Designing a minibinder for ferredoxin III

A lone tryptophan marks the binding site on ferredoxin III from Pseudomonadota, sharing it with a cysteine-rich stretch, hydrophobic patches and several basic side chains.

The target sequence: MADFTITLPSGRAWTPKFAESINEEKCIGCGRCFKVCGRDVLQLVGLNDEGERIAVGDDEDDDEYEKKVMTIANPENCVGCEACMKICPKKCYTHSAAQAA

The starting design, a helical minibinder of 81 residues: SQKEEAEKLFQKRFKGMSPEDILKYVKDMKKNAENTIDEIDDEANNDDDDDGYTEDEVKEIAEDINDNIDLIIEFLKWIMS

Predicted complex (target, then binder):
Amino acid sequence: MADFTITLPSGRAWTPKFAESINEEKCIGCGRCFKVCGRDVLQLVGLNDEGERIAVGDDEDDDEYEKKVMTIANPENCVGCEACMKICPKKCYTHSAAQAA
Amino acid sequence: SQKEEAEKLFQKRFKGMSPEDILKYVKDMKKNAENTIDEIDDEANNDDDDDGYTEDEVKEIAEDINDNIDLIIEFLKWIMS
Repeated sequence: MADFTITLPSGRAWTPKFAESINEEKCIGCGRCFKVCGRDVLQLVGLNDEGERIAVGDDEDDDEYEKKVMTIANPENCVGCEACMKICPKKCYTHSAAQAA
Repeated sequence: SQKEEAEKLFQKRFKGMSPEDILKYVKDMKKNAENTIDEIDDEANNDDDDDGYTEDEVKEIAEDINDNIDLIIEFLKWIMS
């Protein structure tokens, strides 16, 4: 219904926003968001020409992919810092606000 | 109160993690972000690459990231108080 906004003791208002989705078509697989995040939120995966996600670096025997893209593997680990969105050179991220009860 | 609602929201999201554990991770994220920004800043200083950020853009990104992380730290300290 409404975004959840916190008024901190300092008087600052903060609306926590969490990573919701990544635009795979814009993503170049650069890994900057993964480096800056540091939590187990994101996972780099390969995409084949059918659009299937393939693990990168786990099993290289028969895997073939067209490109690498970042995915949100564990959204529950996101703390809402938005660093990934701010550092992304291709502006791939969409974040969503927590909803008020 | 709004503090109680915020605590419930974060407890639901971070199942089983204490605010102290989350605070430790967020402080580590701040250091990790500083290191990543330093790598980007090195690229900007060379001015040889045309796919990077300018020095002013790197500074703005660093400030925005640090400001958000500091807000999260303030929040976690507040709910632990």

Every structure and binding effect here is computed, not measured.

Problem. Is the binder with Q2→T and R13→F predicted to bind more strongly?

Solution. No, it appears comparable. In helix 1, T2 gives up glutamine's hydrogen bonds to the target backbone. F13 still rests against target F18 and reaches A98, but cannot bond to the backbone of P75 and C78. Hydrophobic contact may offset the lost bonds. The starting design stays.

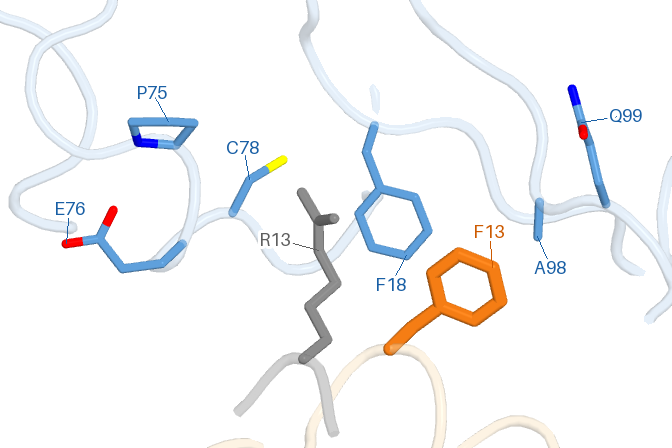
R13→F near target F18, P75, C78 and A98, with the old side chain gray, the new orange and target residues blue. Here and below, any dashes link polar atoms that lie close in one sampled model; only those that persist from model to model count as bonds in the text.

Problem. Do Q2→N and D67→S compromise recognition of the target?

Solution. No, predicted recognition is unaffected. The shorter N2 keeps a hydrogen bond to the backbone of target T7 while leaving T5 and I6. Position 67, in helix 4, only grazes target R12 either way. Neither mutation is kept.

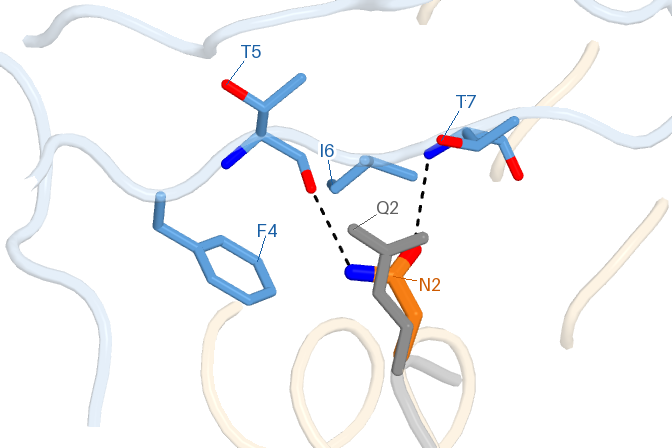
Q2→N beside target T5, I6 and T7.

Problem. Any binding penalty from I40→M?

Solution. None is predicted, and no bonus either. In helix 3, methionine loses isoleucine's contact with target R32 but still covers I87, suggesting that either hydrophobic side chain serves. I40 stays.

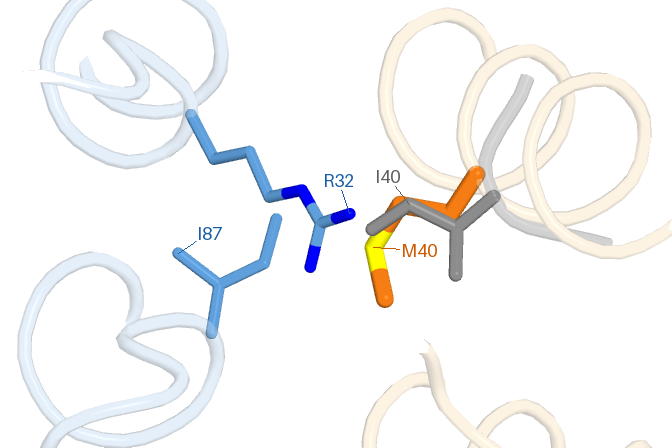
I40→M with target R32 and I87.

Problem. Do R13→L and N68→K damage binding?

Solution. They don't; modelled binding is stable. L13 trades arginine's hydrogen bonds for contact with target V79 and a bond from its own backbone to R39. In helix 4, K68 loses the bond to target C81 but meets W14 and forms a salt bridge with E82. The exchanges may balance, and neither is kept.

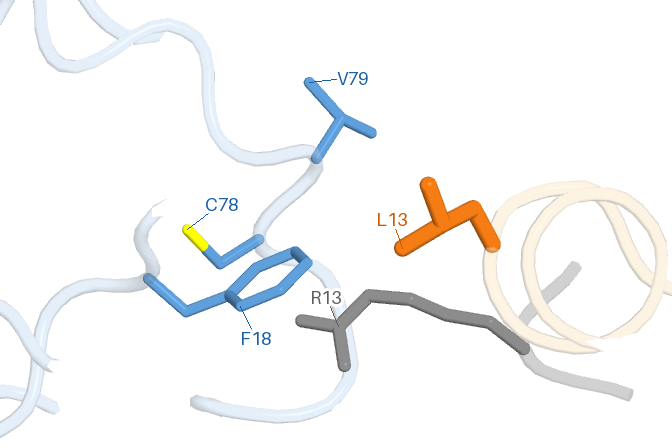
R13→L near target F18, C78 and V79, with the old binder laid onto the new pose.

Problem. How would you characterise the outcome of I40→M with I72→V?

Solution. Unchanged predicted binding. Here M40 retains both target R32 and I87. V72, one carbon smaller, loses target G80 but still sits against W14, V79 and C81, which apparently suffices. The start remains the best design so far.

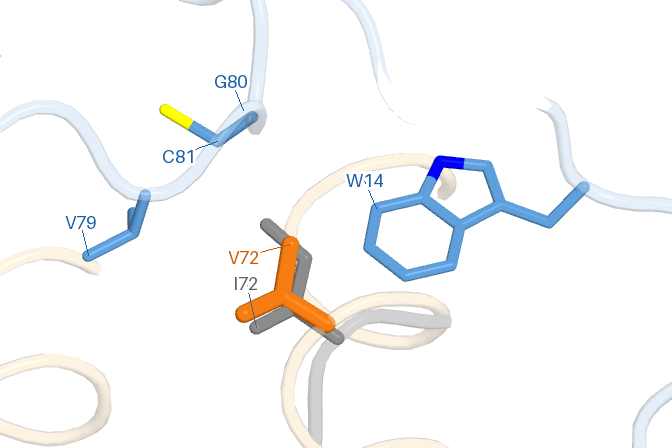
I72→V among target W14, V79, G80 and C81.

Problem. Is the design with E5→P, Y53→H and N68→G predicted to bind more strongly?

Solution. No, it looks comparable. P5 still touches target F4. In a binder loop, H53 stays against target P89, exchanging tyrosine's bonds to the I87 and C88 backbone for one to R32. Glycine removes the side chain that bonded to target C81. None is adopted.

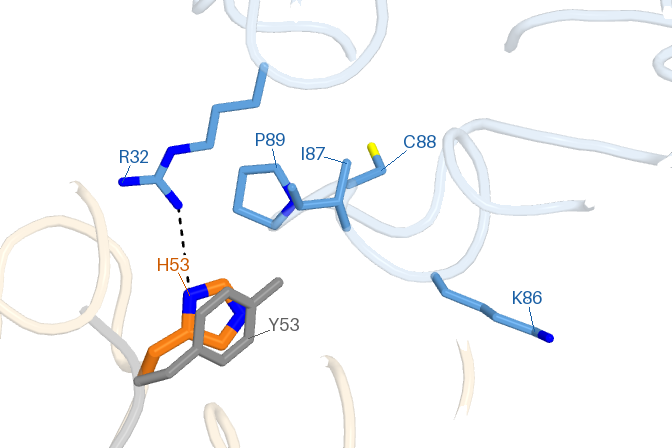
Y53→H near target R32, I87, C88 and P89.

Problem. Do E5→N and E43→Y compromise recognition?

Solution. No, computed recognition holds steady. N5 preserves contact with target F4. Uncharged Y43, in helix 3, forfeits the salt bridge to target R32, so that pairing seems dispensable here. Both are set aside.

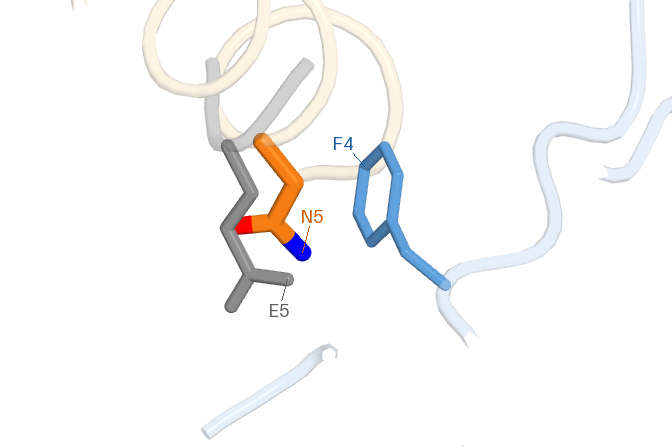
E5→N beside target F4.

Problem. Any binding penalty from N68→E?

Solution. Neither penalty nor bonus is predicted. Glutamate cannot donate a hydrogen bond to the backbone of target C81, but it accepts one from W14, perhaps an even trade. N68 stays.

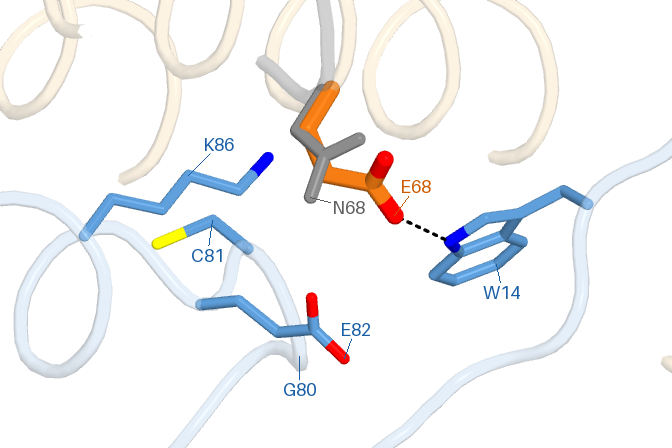
N68→E near target W14, C81 and E82.

Problem. Do Y25→F and E43→D damage binding?

Solution. They don't; predicted binding is about the same. In helix 2, F25 lies against target G38 and R39, where tyrosine only brushed R39. D43 keeps the negative charge and the salt bridge to target R32. Neither is carried forward.

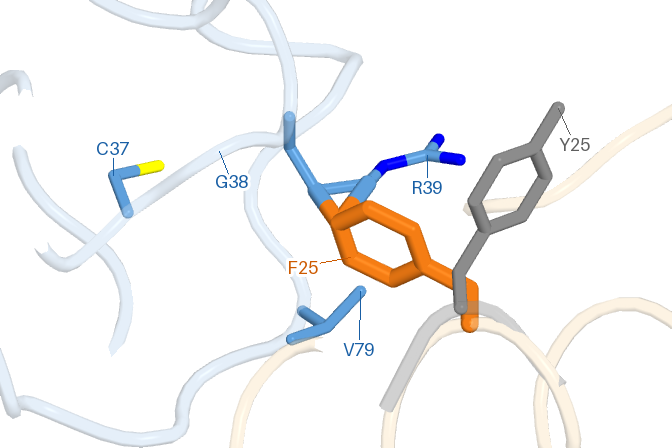
Y25→F beside target G38 and R39.

Problem. What is the binding outcome of D67→N with I72→V?

Solution. Unchanged, by prediction. N67 drops a marginal contact with target R12, and V72 again loses only G80 among its target neighbours. The start is still the best design so far.

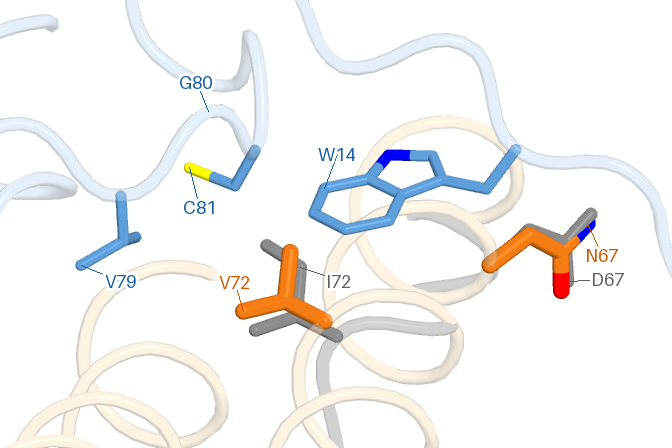
I72→V and D67→N, with target W14, V79, G80 and C81.

Problem. Is the design with Q2→N, M17→A and N32→Q expected to bind more strongly?

Solution. No, it appears comparable. N2 again holds only target T7, and loop position 17 has no steady contact before or after. The longer Q32 loses asparagine's bond to the backbone of target K35 and merely skims that region. None is kept.

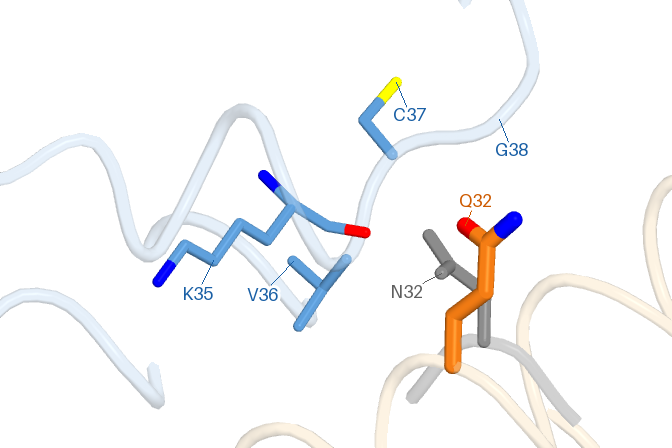
N32→Q along target K35, V36, C37 and G38.

Problem. Do V26→L and A33→W compromise recognition?

Solution. No, predicted recognition improves. In helix 3, W33 leans on target V36, which alanine scarcely reached. In helix 2, L26 touches target V79 less than valine did, yet binder M17 now meets target N77, and binder Y25 bonds to the backbone of target G38. The added bulk may reseat the interface, though neither mutation is tested alone. This becomes the best design so far.

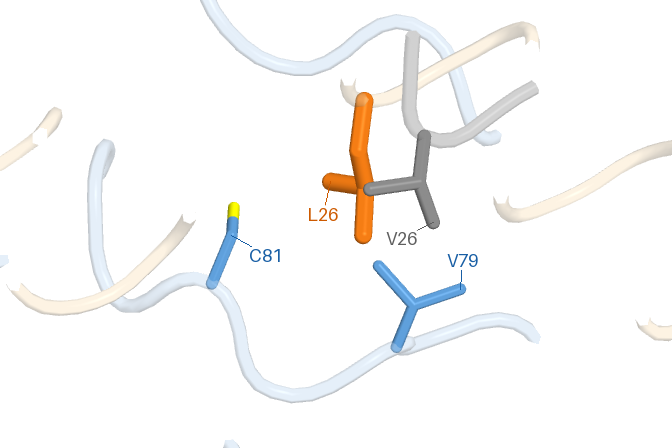
V26→L near target V79 and C81.

Problem. Any binding penalty from L26→Q and Y53→K?

Solution. Yes, a predicted penalty. K53 loses tyrosine's packing against target R32 and I87 and its bond to the I87 backbone, while bringing positive charge near an arginine. Q26, like leucine, makes only glancing contact, but puts a polar group near target V79. Either could be responsible, and both are discarded.

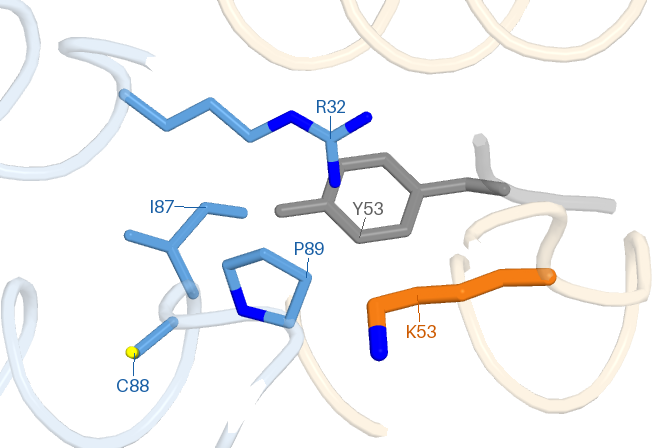
Y53→K near target R32, I87 and P89.

Problem. Do I22→L, D49→A and W78→M damage binding?

Solution. They don't; modelled binding improves. In helix 4, flexible M78 reaches target I6, L8 and P9, where tryptophan in the best design so far meets only P9. L22 maintains contact with target V79, while loop residue 49 loses its backbone bond to target K90. Methionine's fit is a plausible but unproven cause. All three carry forward.

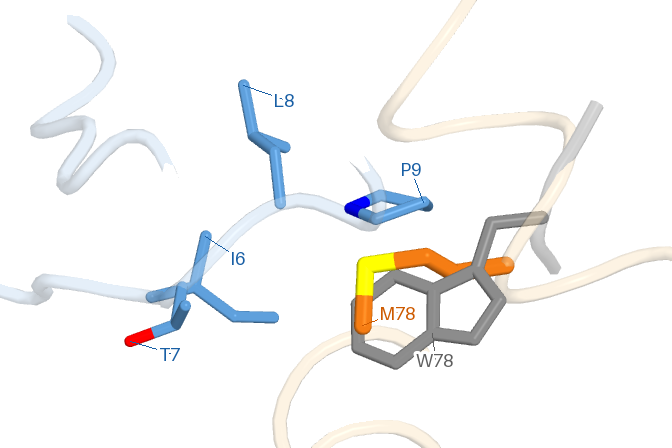
W78→M beside target I6, L8 and P9.

Problem. How would you characterise the outcome of binder K12→R?

Solution. Improved predicted binding. Lysine in helix 1 hardly reaches target Q99, whereas arginine bonds to its backbone and rests against A101. Greater reach and more hydrogen-bond donors probably suit the target's tail. This mutation comes alone, so it earns the credit and is kept.

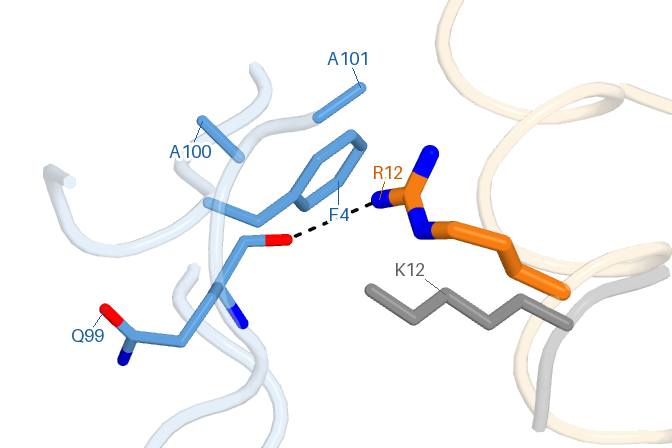
K12→R near target Q99, A100 and A101.

Problem. Is the design with Y25→D and N68→E predicted to bind more strongly?

Solution. No, it appears to bind more weakly. D25 gains a salt bridge to target R39 but loses the ring's packing and the bond to the G38 backbone. E68 exchanges bonds to the backbone of target G80 and C81 for one to W14, and sits near the like-charged E82. Since N68→E alone is neutral in the starting design, suspicion falls on Y25→D, though repulsion may contribute here. Neither is kept.

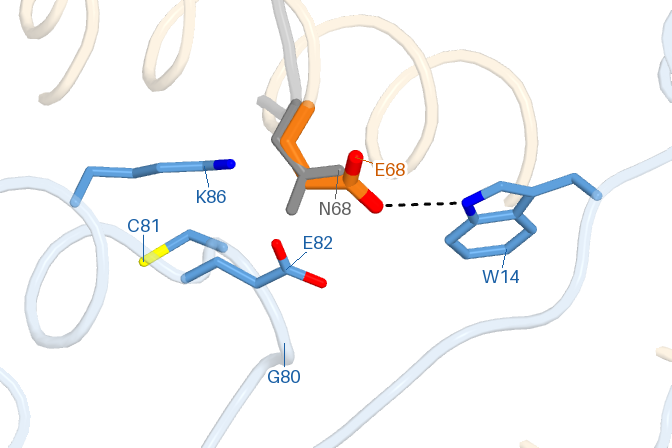
N68→E among target W14, G80, C81 and E82.

Problem. Do W33→A and T54→S compromise recognition?

Solution. No, computed recognition improves. Restoring alanine removes the contact with target V36, and loop position 54 has no steady target contact either way, so direct contacts do not explain the gain. Helix 3 may settle differently: binder I40 now covers target V36, and binder I37 meets target I87. Both mutations are kept.

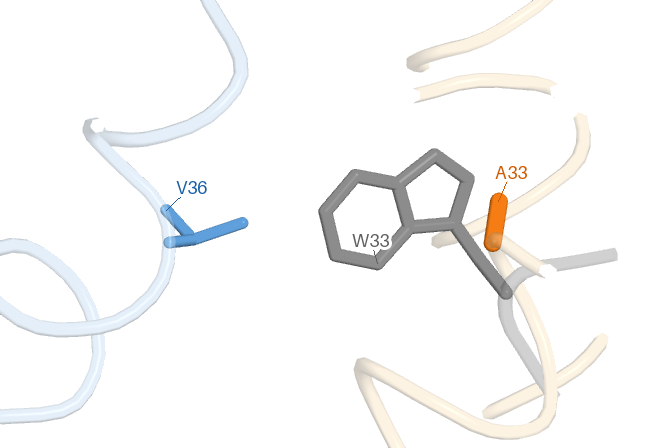
W33→A beside target V36.

This design is the best overall, and is predicted to be far better than the start. It carries K12→R, I22→L, V26→L, D49→A, T54→S and W78→M.

The final sequence: SQKEEAEKLFQRRFKGMSPEDLLKYLKDMKKNAENTIDEIDDEANNDDADDGYSEDEVKEIAEDINDNIDLIIEFLKMIMS

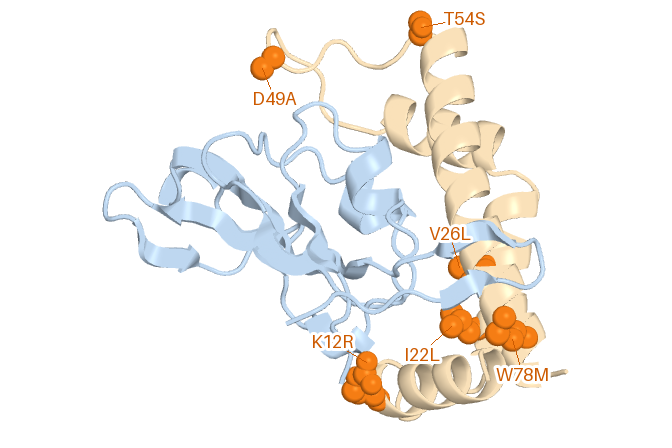
The final complex, target pale blue and binder pale orange, with side chains that differ from the start as orange spheres.

What, then, does this target want? The predictions favor broad hydrophobic cover. Binder L71, I72 and F75 surround target W14; binder F14, M17 and L22 gather at target V79; and binder I37, I40 and I61 meet target I87. Methionine at binder position 40 and valine at 72 are tolerated, and flexible M78 appears to suit target I6, L8 and P9.

Among polar contacts, the predictions favor hydrogen bonds to the target backbone, most clearly from arginine at binder position 12. Rings seem to suit binder positions 25 and 53, where phenylalanine and histidine respectively can replace tyrosine, while position 68 is permissive in the starting design. The combinations to avoid are those that trade these rings for charges: Y25→D with an acid near target E82, and Y53→K with a polar residue at binder position 26.